Client: A helical tyrosine stands out at this site on a gammaproteobacterial CoA-binding domain-containing protein, and I have a 93-residue minibinder to face it.

Target: MQRVLIIGASPKPDRYAYKALKMLQEYGHEVSLLAPNWETINGLPVYRNIADVPEPIDTVTLYVNPSRLGAYIDDLLSLKPRRVIFNPGTESDEAATQLVSQDIEALEACTLVLLRTEQFD

Starting binder: MRERILRKIDEVRELIEADPNGDIDERMFDLFSIAFSIKEISPDISRKAQRLVFKVMAPIALRGDDDDETMAEVKARFRKDALEALAEMKRLL

Here is the predicted structure of the unmutated complex.
């Protein structure tokens, strides 16, 4: 079991962030949600700021446009997760370099694929 | 091993061609599975194949509320891009 933060959470079933929430829970992981909208998703609180997210976080999985990632990077570095997963379309070489410089793993992968192939842990 | 991977590429290509409204998620899993299996031949080619799949999935994974694409348009783009990715994987092998 890992403690996972989804940045870019969505309640919409056709979004991969929502599919990731469902699959992470199905695989027995504890999930925290961050997004600019919604009060709850699937009964879980949605946080606006990383500072409000219950720590520790083992894995952060990103579902936000890289243009928005700059707003999170300092807080992400302070959170000190073991790993940050860049899902398709979220890649940022600059952010990945900053993460690695702080000994945080930066992984370009699809979270759903890692889960389904038992490579998430 | 090369022959087995090439057969899988052809199999997934046929699935996509036969079902233009098919499940994107299942085809995504197929594409990544092929790309990973190429590691048995060449880690460098596998990495390139994985990047091809990332490019196919990028516009789908971050689709937002303000996106003016319908699901039918999303599936059409996926189909086109997935077929191109499979062809390129085959060329690399």
């Amino acid at each position: 079991m890992q403690r996972v933060l989804i940045i870019g959470a969505s309640p919409k079933p056709d979004r991969y962030a929502y599919k990731a929430l469902k699959m992470l829970q199905e695989y027995g992981h504890e999930v925290s949600l961050l997004a600019p909208n919604w009060e709850t998703i699937n009964g879980l609180p949605v946080y606006r700021n990383i500072a409000d997210v219950p720590e520790p976080i083992d894995t952060v999985t990103l579902y936000v446009n890289p243009s928005r990632l700059g707003a999170y990077i300092d807080d992400l570095l302070s959170l000190k997760p073991r790993r940050v997963i860049f899902n398709p379309g979220t890649e940022s070489d600059e952010a990945a370099t900053q993460l690695v410089s702080q000994d945080i793993e930066a992984l370009e992968a699809c979270t759903l694929v890692l889960l389904r192939t038992e490579q998430f842990d | 091993m090369r022959e087995r991977i090439l057969r899988k590429i052809d199999e997934v290509r046929e699935l996509i061609e036969a079902d233009p409204n098919g499940d994107i998620d299942e085809r995504m899993f197929d594409l990544f599975s092929i790309a990973f299996s190429i590691k048995e031949i060449s880690p460098d080619i596998s990495r390139k194949a994985q990047r091809l799949v990332f490019k196919v999935m990028a516009p789908i994974a971050l689709r937002g509320d303000d996106d003016d694409e319908t699901m039918a348009e999303v599936k059409a783009r996926f189909r086109k891009d997935a077929l191109e990715a499979l062809a390129e994987m085959k060329r690399l092998l």

Consultant: That is target Tyr16, which meets the binder's second and third helices. All the structures and binding outcomes we discuss are computed predictions, not experimental measurements.

Client: Take L62M. Binder Leu62, in helix 3, rests on target Tyr63, Val64, Asn65, Gly89 and Thr90.

Consultant: The design is superior by the score and becomes the incumbent. Met62 keeps those partners except Tyr63, and binder Arg63 loses a backbone hydrogen bond to target Arg15. An unbranched, flexible chain may fit between these loops more easily.

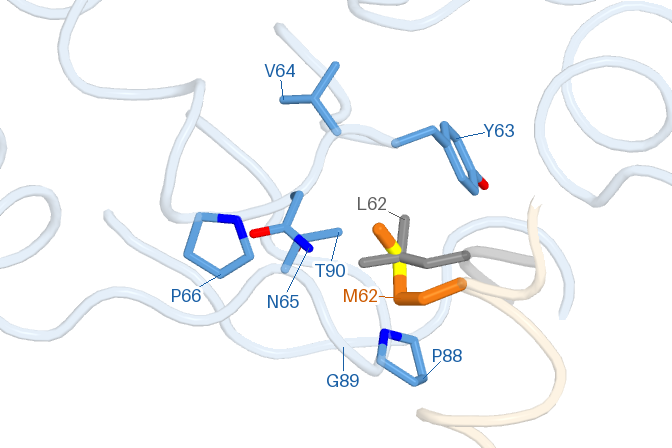
L62M near target Val64, Gly89 and Thr90, with the old side chain gray, the new orange and target residues blue. Here and below, any dashes link polar atoms that lie close in one sampled model; the description keeps to bonds found in a majority of the models.

Client: What about F54T? Phe54, on the same helix, covers target Asn87, Pro88, Glu91, Glu108 and Ala109.

Consultant: It is inferior to the incumbent. Threonine reaches only Pro88, probably being too short to span the patch.

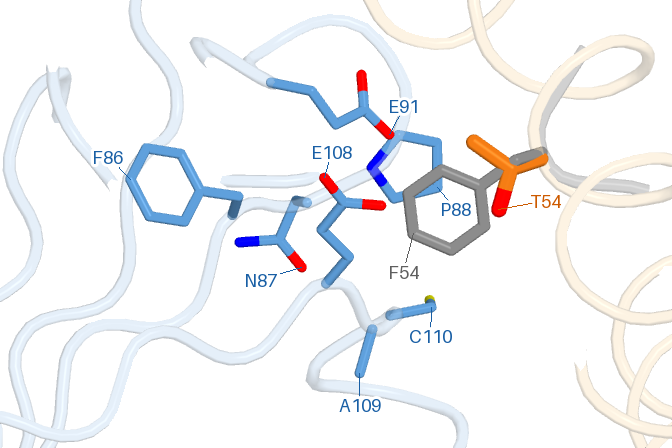
F54T beside target Asn87, Pro88, Glu91 and Glu108.

Client: And A61I, where the helix 3 alanine touches target Tyr16?

Consultant: Superior by the score, so it carries forward. Ile61 adds target Tyr63 and Pro88, plausibly filling hydrophobic space among the rings, although neighboring contacts shift both ways.

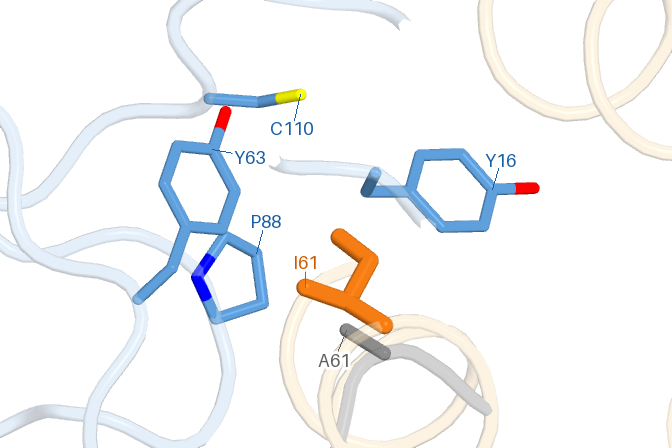
A61I among target Tyr16, Tyr63 and Pro88.

Client: Consider Q50H/A58G/D81N. Ala58 lies against target Pro88, while Gln50 in helix 3 and Asp81 in helix 4 have no lasting target contact.

Consultant: This superior design is the new incumbent. His50 grazes target Glu108, Gly58 brushes Pro88 and Gly89, and Asn81 stays clear. Glycine might let the helix settle closer, but no single substitution can take the credit.

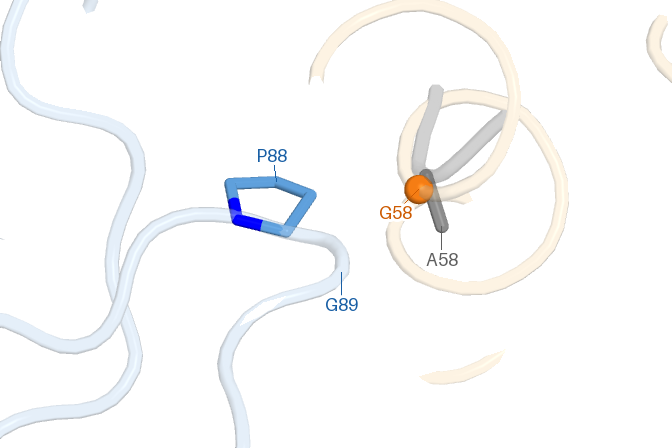
A58G next to target Pro88 and Gly89.

Client: How does G22A fare? This loop glycine has no stable partner on the target.

Consultant: The score is essentially unchanged. Alanine finds no partner either, so Gly22 stays.

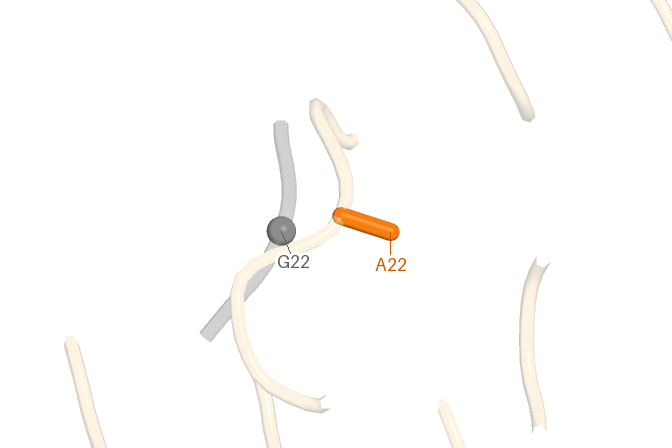
G22A, with no target residue near enough to draw.

Client: F29M replaces a helix 2 ring that leans on target Leu112, Val113 and Arg116.

Consultant: It comes out level, and the incumbent stands. Methionine loses Leu112 but holds the others, while binder Met28 picks up Val113. The ring seems dispensable.

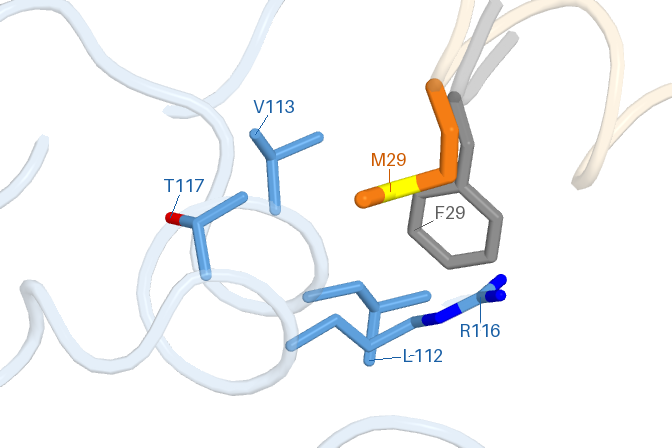
F29M facing target Leu112, Val113 and Arg116.

Client: What of R63K? The binder's loop Arg63 forms a salt bridge with target Asp14 and lies against the similarly charged Arg15.

Consultant: Another tie, so arginine remains. Lysine loses the bridge but has a backbone hydrogen bond to Arg15. Attraction and repulsion may have roughly canceled for arginine.

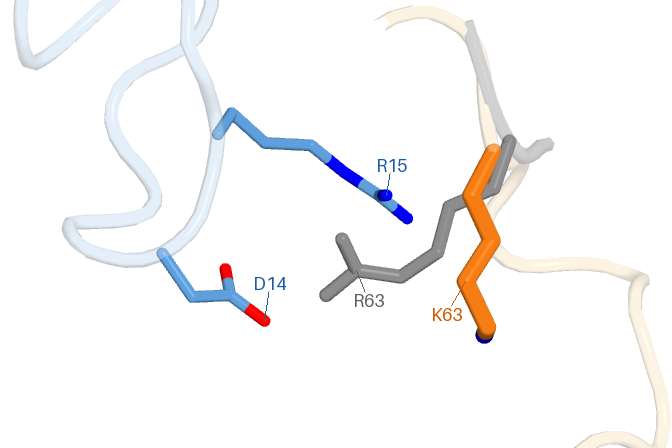
R63K beside target Asp14 and Arg15.

Client: With F54L, leucine replaces the ring over target Asn87, Pro88, Glu91, Glu108 and Ala109.

Consultant: The score rates it inferior. Leucine retains only Pro88, suggesting that hydrophobicity alone does not make up for lost reach.

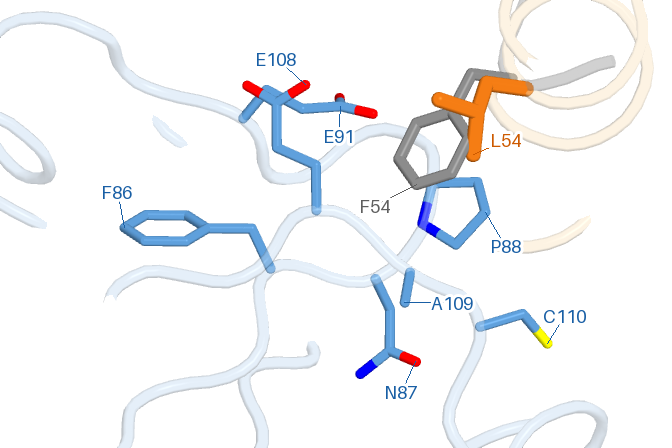
F54L near target Pro88, Glu108 and Ala109.

Client: Now F36A/K39R/H50F. In helix 2, Phe36 skims target Gln119 and Lys39 has no steady partner; His50 just reaches target Glu108.

Consultant: There is little to choose between this and the incumbent, which stays. None of the new residues holds onto the target, and binder Phe54 loses target Asn87. These positions look peripheral.

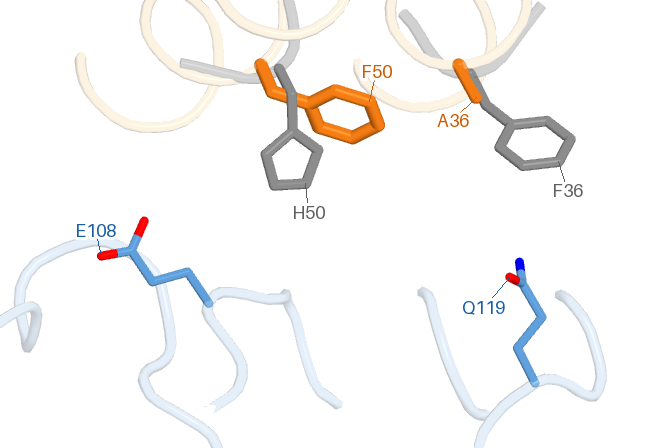
H50F and F36A with target Glu108 and Gln119.

Client: And G58Y, where glycine lightly touches target Pro88 and Gly89?

Consultant: Far inferior by the score. Tyrosine presses on Gly89, and its bulk probably prevents helix 3 from seating against that loop.

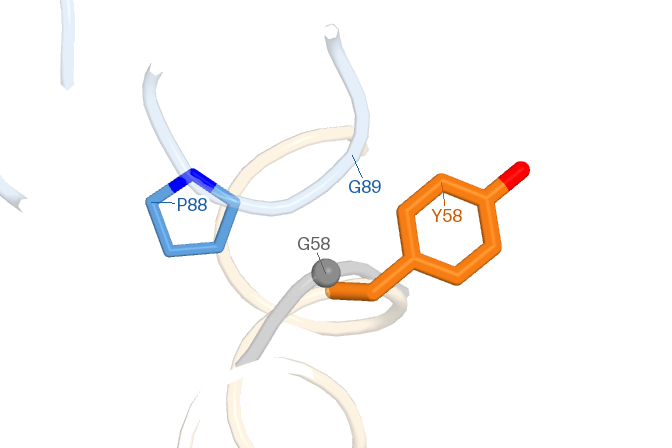
G58Y at target Pro88 and Gly89.

Client: F54R puts a charge where phenylalanine covers target Asn87, Pro88, Glu91, Glu108 and Ala109.

Consultant: The two are about equal, and Phe54 is kept. Arginine lies along Pro88, Glu91 and Glu108, forms a salt bridge with Glu91, and hydrogen-bonds to the target backbone at Phe86, Asn87 and Ala109. Its length and polar bonds apparently stand in for the ring.

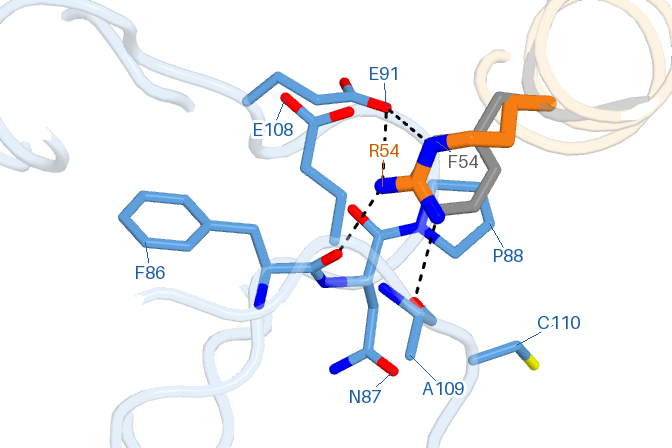
F54R among target Phe86, Asn87, Glu91 and Ala109.

Client: How about M28W? Met28, in helix 2, sits on target Cys110 and Leu112.

Consultant: This design is inferior by a wide margin. Tryptophan keeps both and adds target Tyr16 and Val113, so lost contacts do not explain it. The rigid indole may crowd the interface.

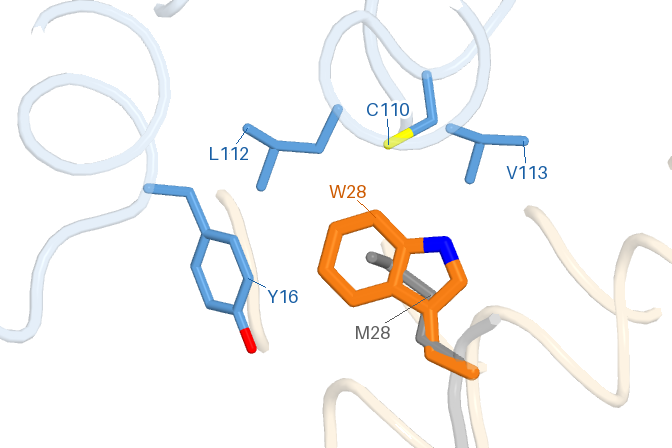
M28W among target Tyr16, Cys110, Leu112 and Val113.

Client: Then M62F. In the incumbent, Met62 touches target Tyr63, Val64, Gly89 and Thr90.

Consultant: The score makes it far inferior. Phenylalanine keeps Tyr63 and Val64 and gains target Asn65, but leaves Gly89 and Thr90. Leucine and methionine both reach that second loop, so the ring's shape is the likely problem.

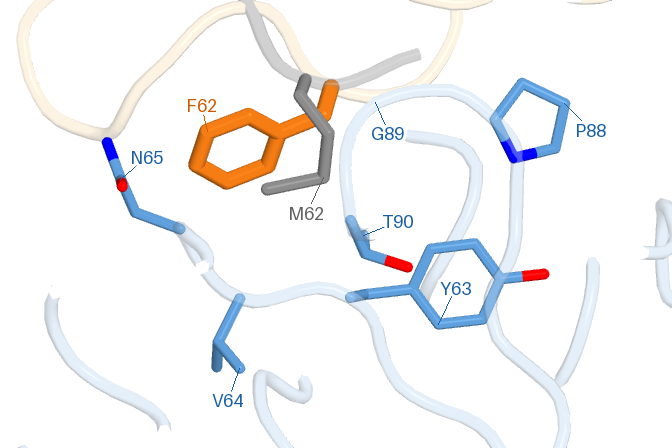
M62F between target Tyr63, Val64, Gly89 and Thr90.

Client: Take F36S/M57Y/D65Q. Phe36 grazes target Gln119, Met57 rests on target Pro88, and the binder's loop Asp65 forms salt bridges with target Lys12 and Arg15.

Consultant: Together they are inferior to the incumbent. Ser36 has no partner, Tyr57 keeps Pro88, and neutral Gln65 only brushes the basic pair. The missing salt bridges are a plausible cause, though nothing isolates them.

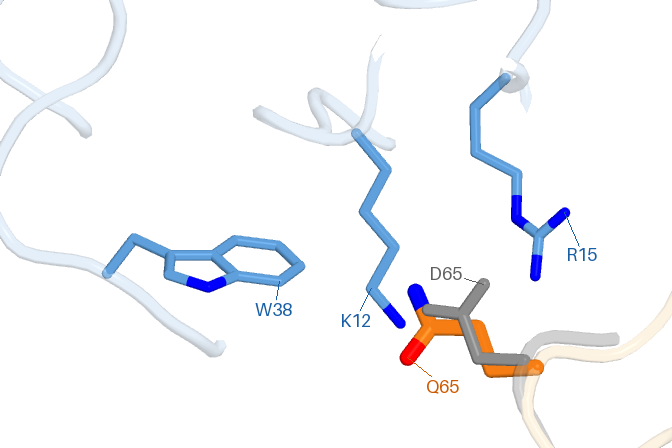
D65Q near target Lys12 and Arg15.

Client: What happens with E26A? Glu26, in helix 2, pairs with target Arg116.

Consultant: The score hardly moves, and Glu26 stays. Alanine gives up the salt bridge and contacts nothing on the target. Perhaps water competes well for that ion pair.

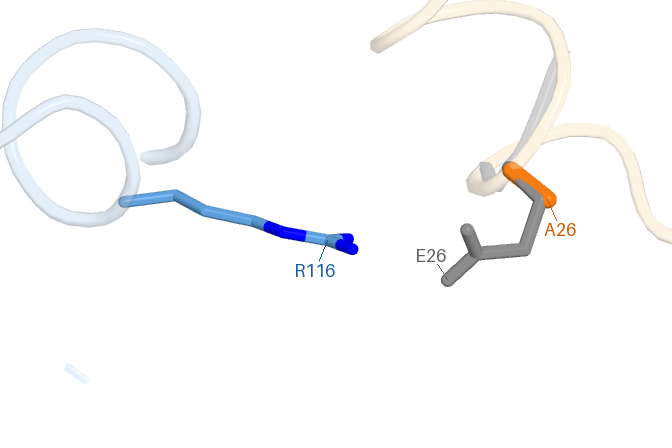
E26A opposite target Arg116.

Client: And F29I/F54L/R63I? Phe29 meets target Leu112, Val113 and Arg116, Phe54 spans the patch around Pro88, and Arg63 contacts target Asp14 and Arg15.

Consultant: It is on a par with the incumbent and is not adopted. Ile29 keeps only Arg116, Leu54 touches Pro88 and Glu108, and Ile63 skims Arg15. Binder His50 gains a hydrogen bond to the Glu108 backbone, and Met28 reaches Val113. Since F54L alone is inferior, something may compensate here, but the contacts cannot say what.

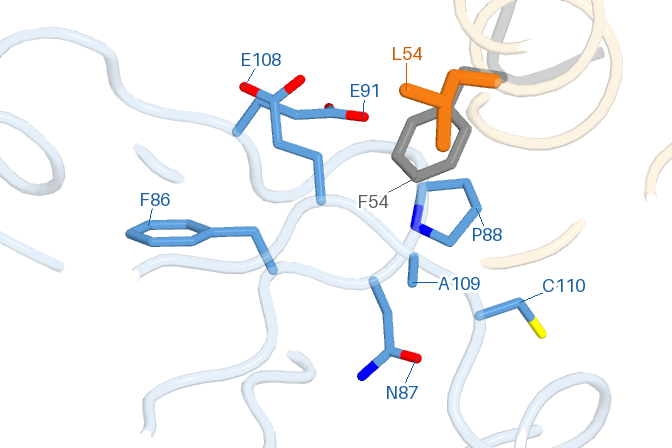
F54L near target Pro88 and Glu108.

Client: Which design is best overall?

Consultant: The one carrying Q50H/A58G/A61I/L62M/D81N. It is far superior to the start by the score, and its interface is predicted with confidence.

Final binder: MRERILRKIDEVRELIEADPNGDIDERMFDLFSIAFSIKEISPDISRKAHRLVFKVMGPIIMRGDDDDETMAEVKARFRKNALEALAEMKRLL

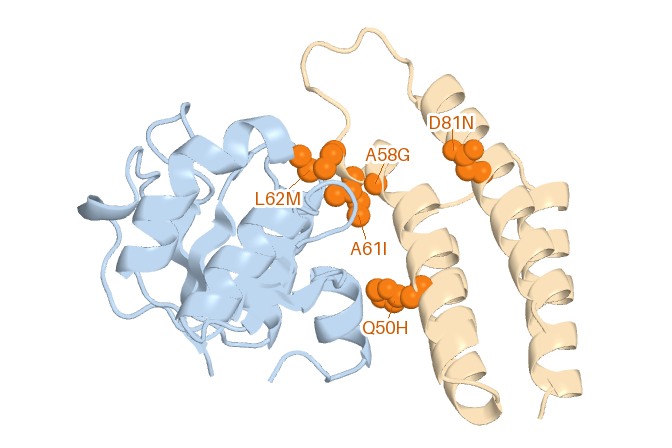
The final complex, with the target pale blue, the binder pale orange and side chains that differ from the start as orange spheres.

Client: So what does this target want?

Consultant: The predictions favor a close fit along binder helix 3: isoleucine at 61 among target Tyr16, Tyr63 and Pro88, flexible methionine at 62 reaching Gly89 and Thr90, and a tiny residue at 58. Position 54 prefers reach, from phenylalanine or arginine; threonine or leucine alone does less well.

In helix 2, they favor keeping Met28 on target Cys110 and Leu112. Binder Asp25, by Tyr16 and Lys19, and Phe32, by Cys110 and Val113, also line the modelled interface but are never varied. An acid at binder 65 appears to suit target Lys12 and Arg15, while binder positions 26, 29 and 63 look tolerant. Above all, the predictions argue against tryptophan at 28, tyrosine at 58 and phenylalanine at 62.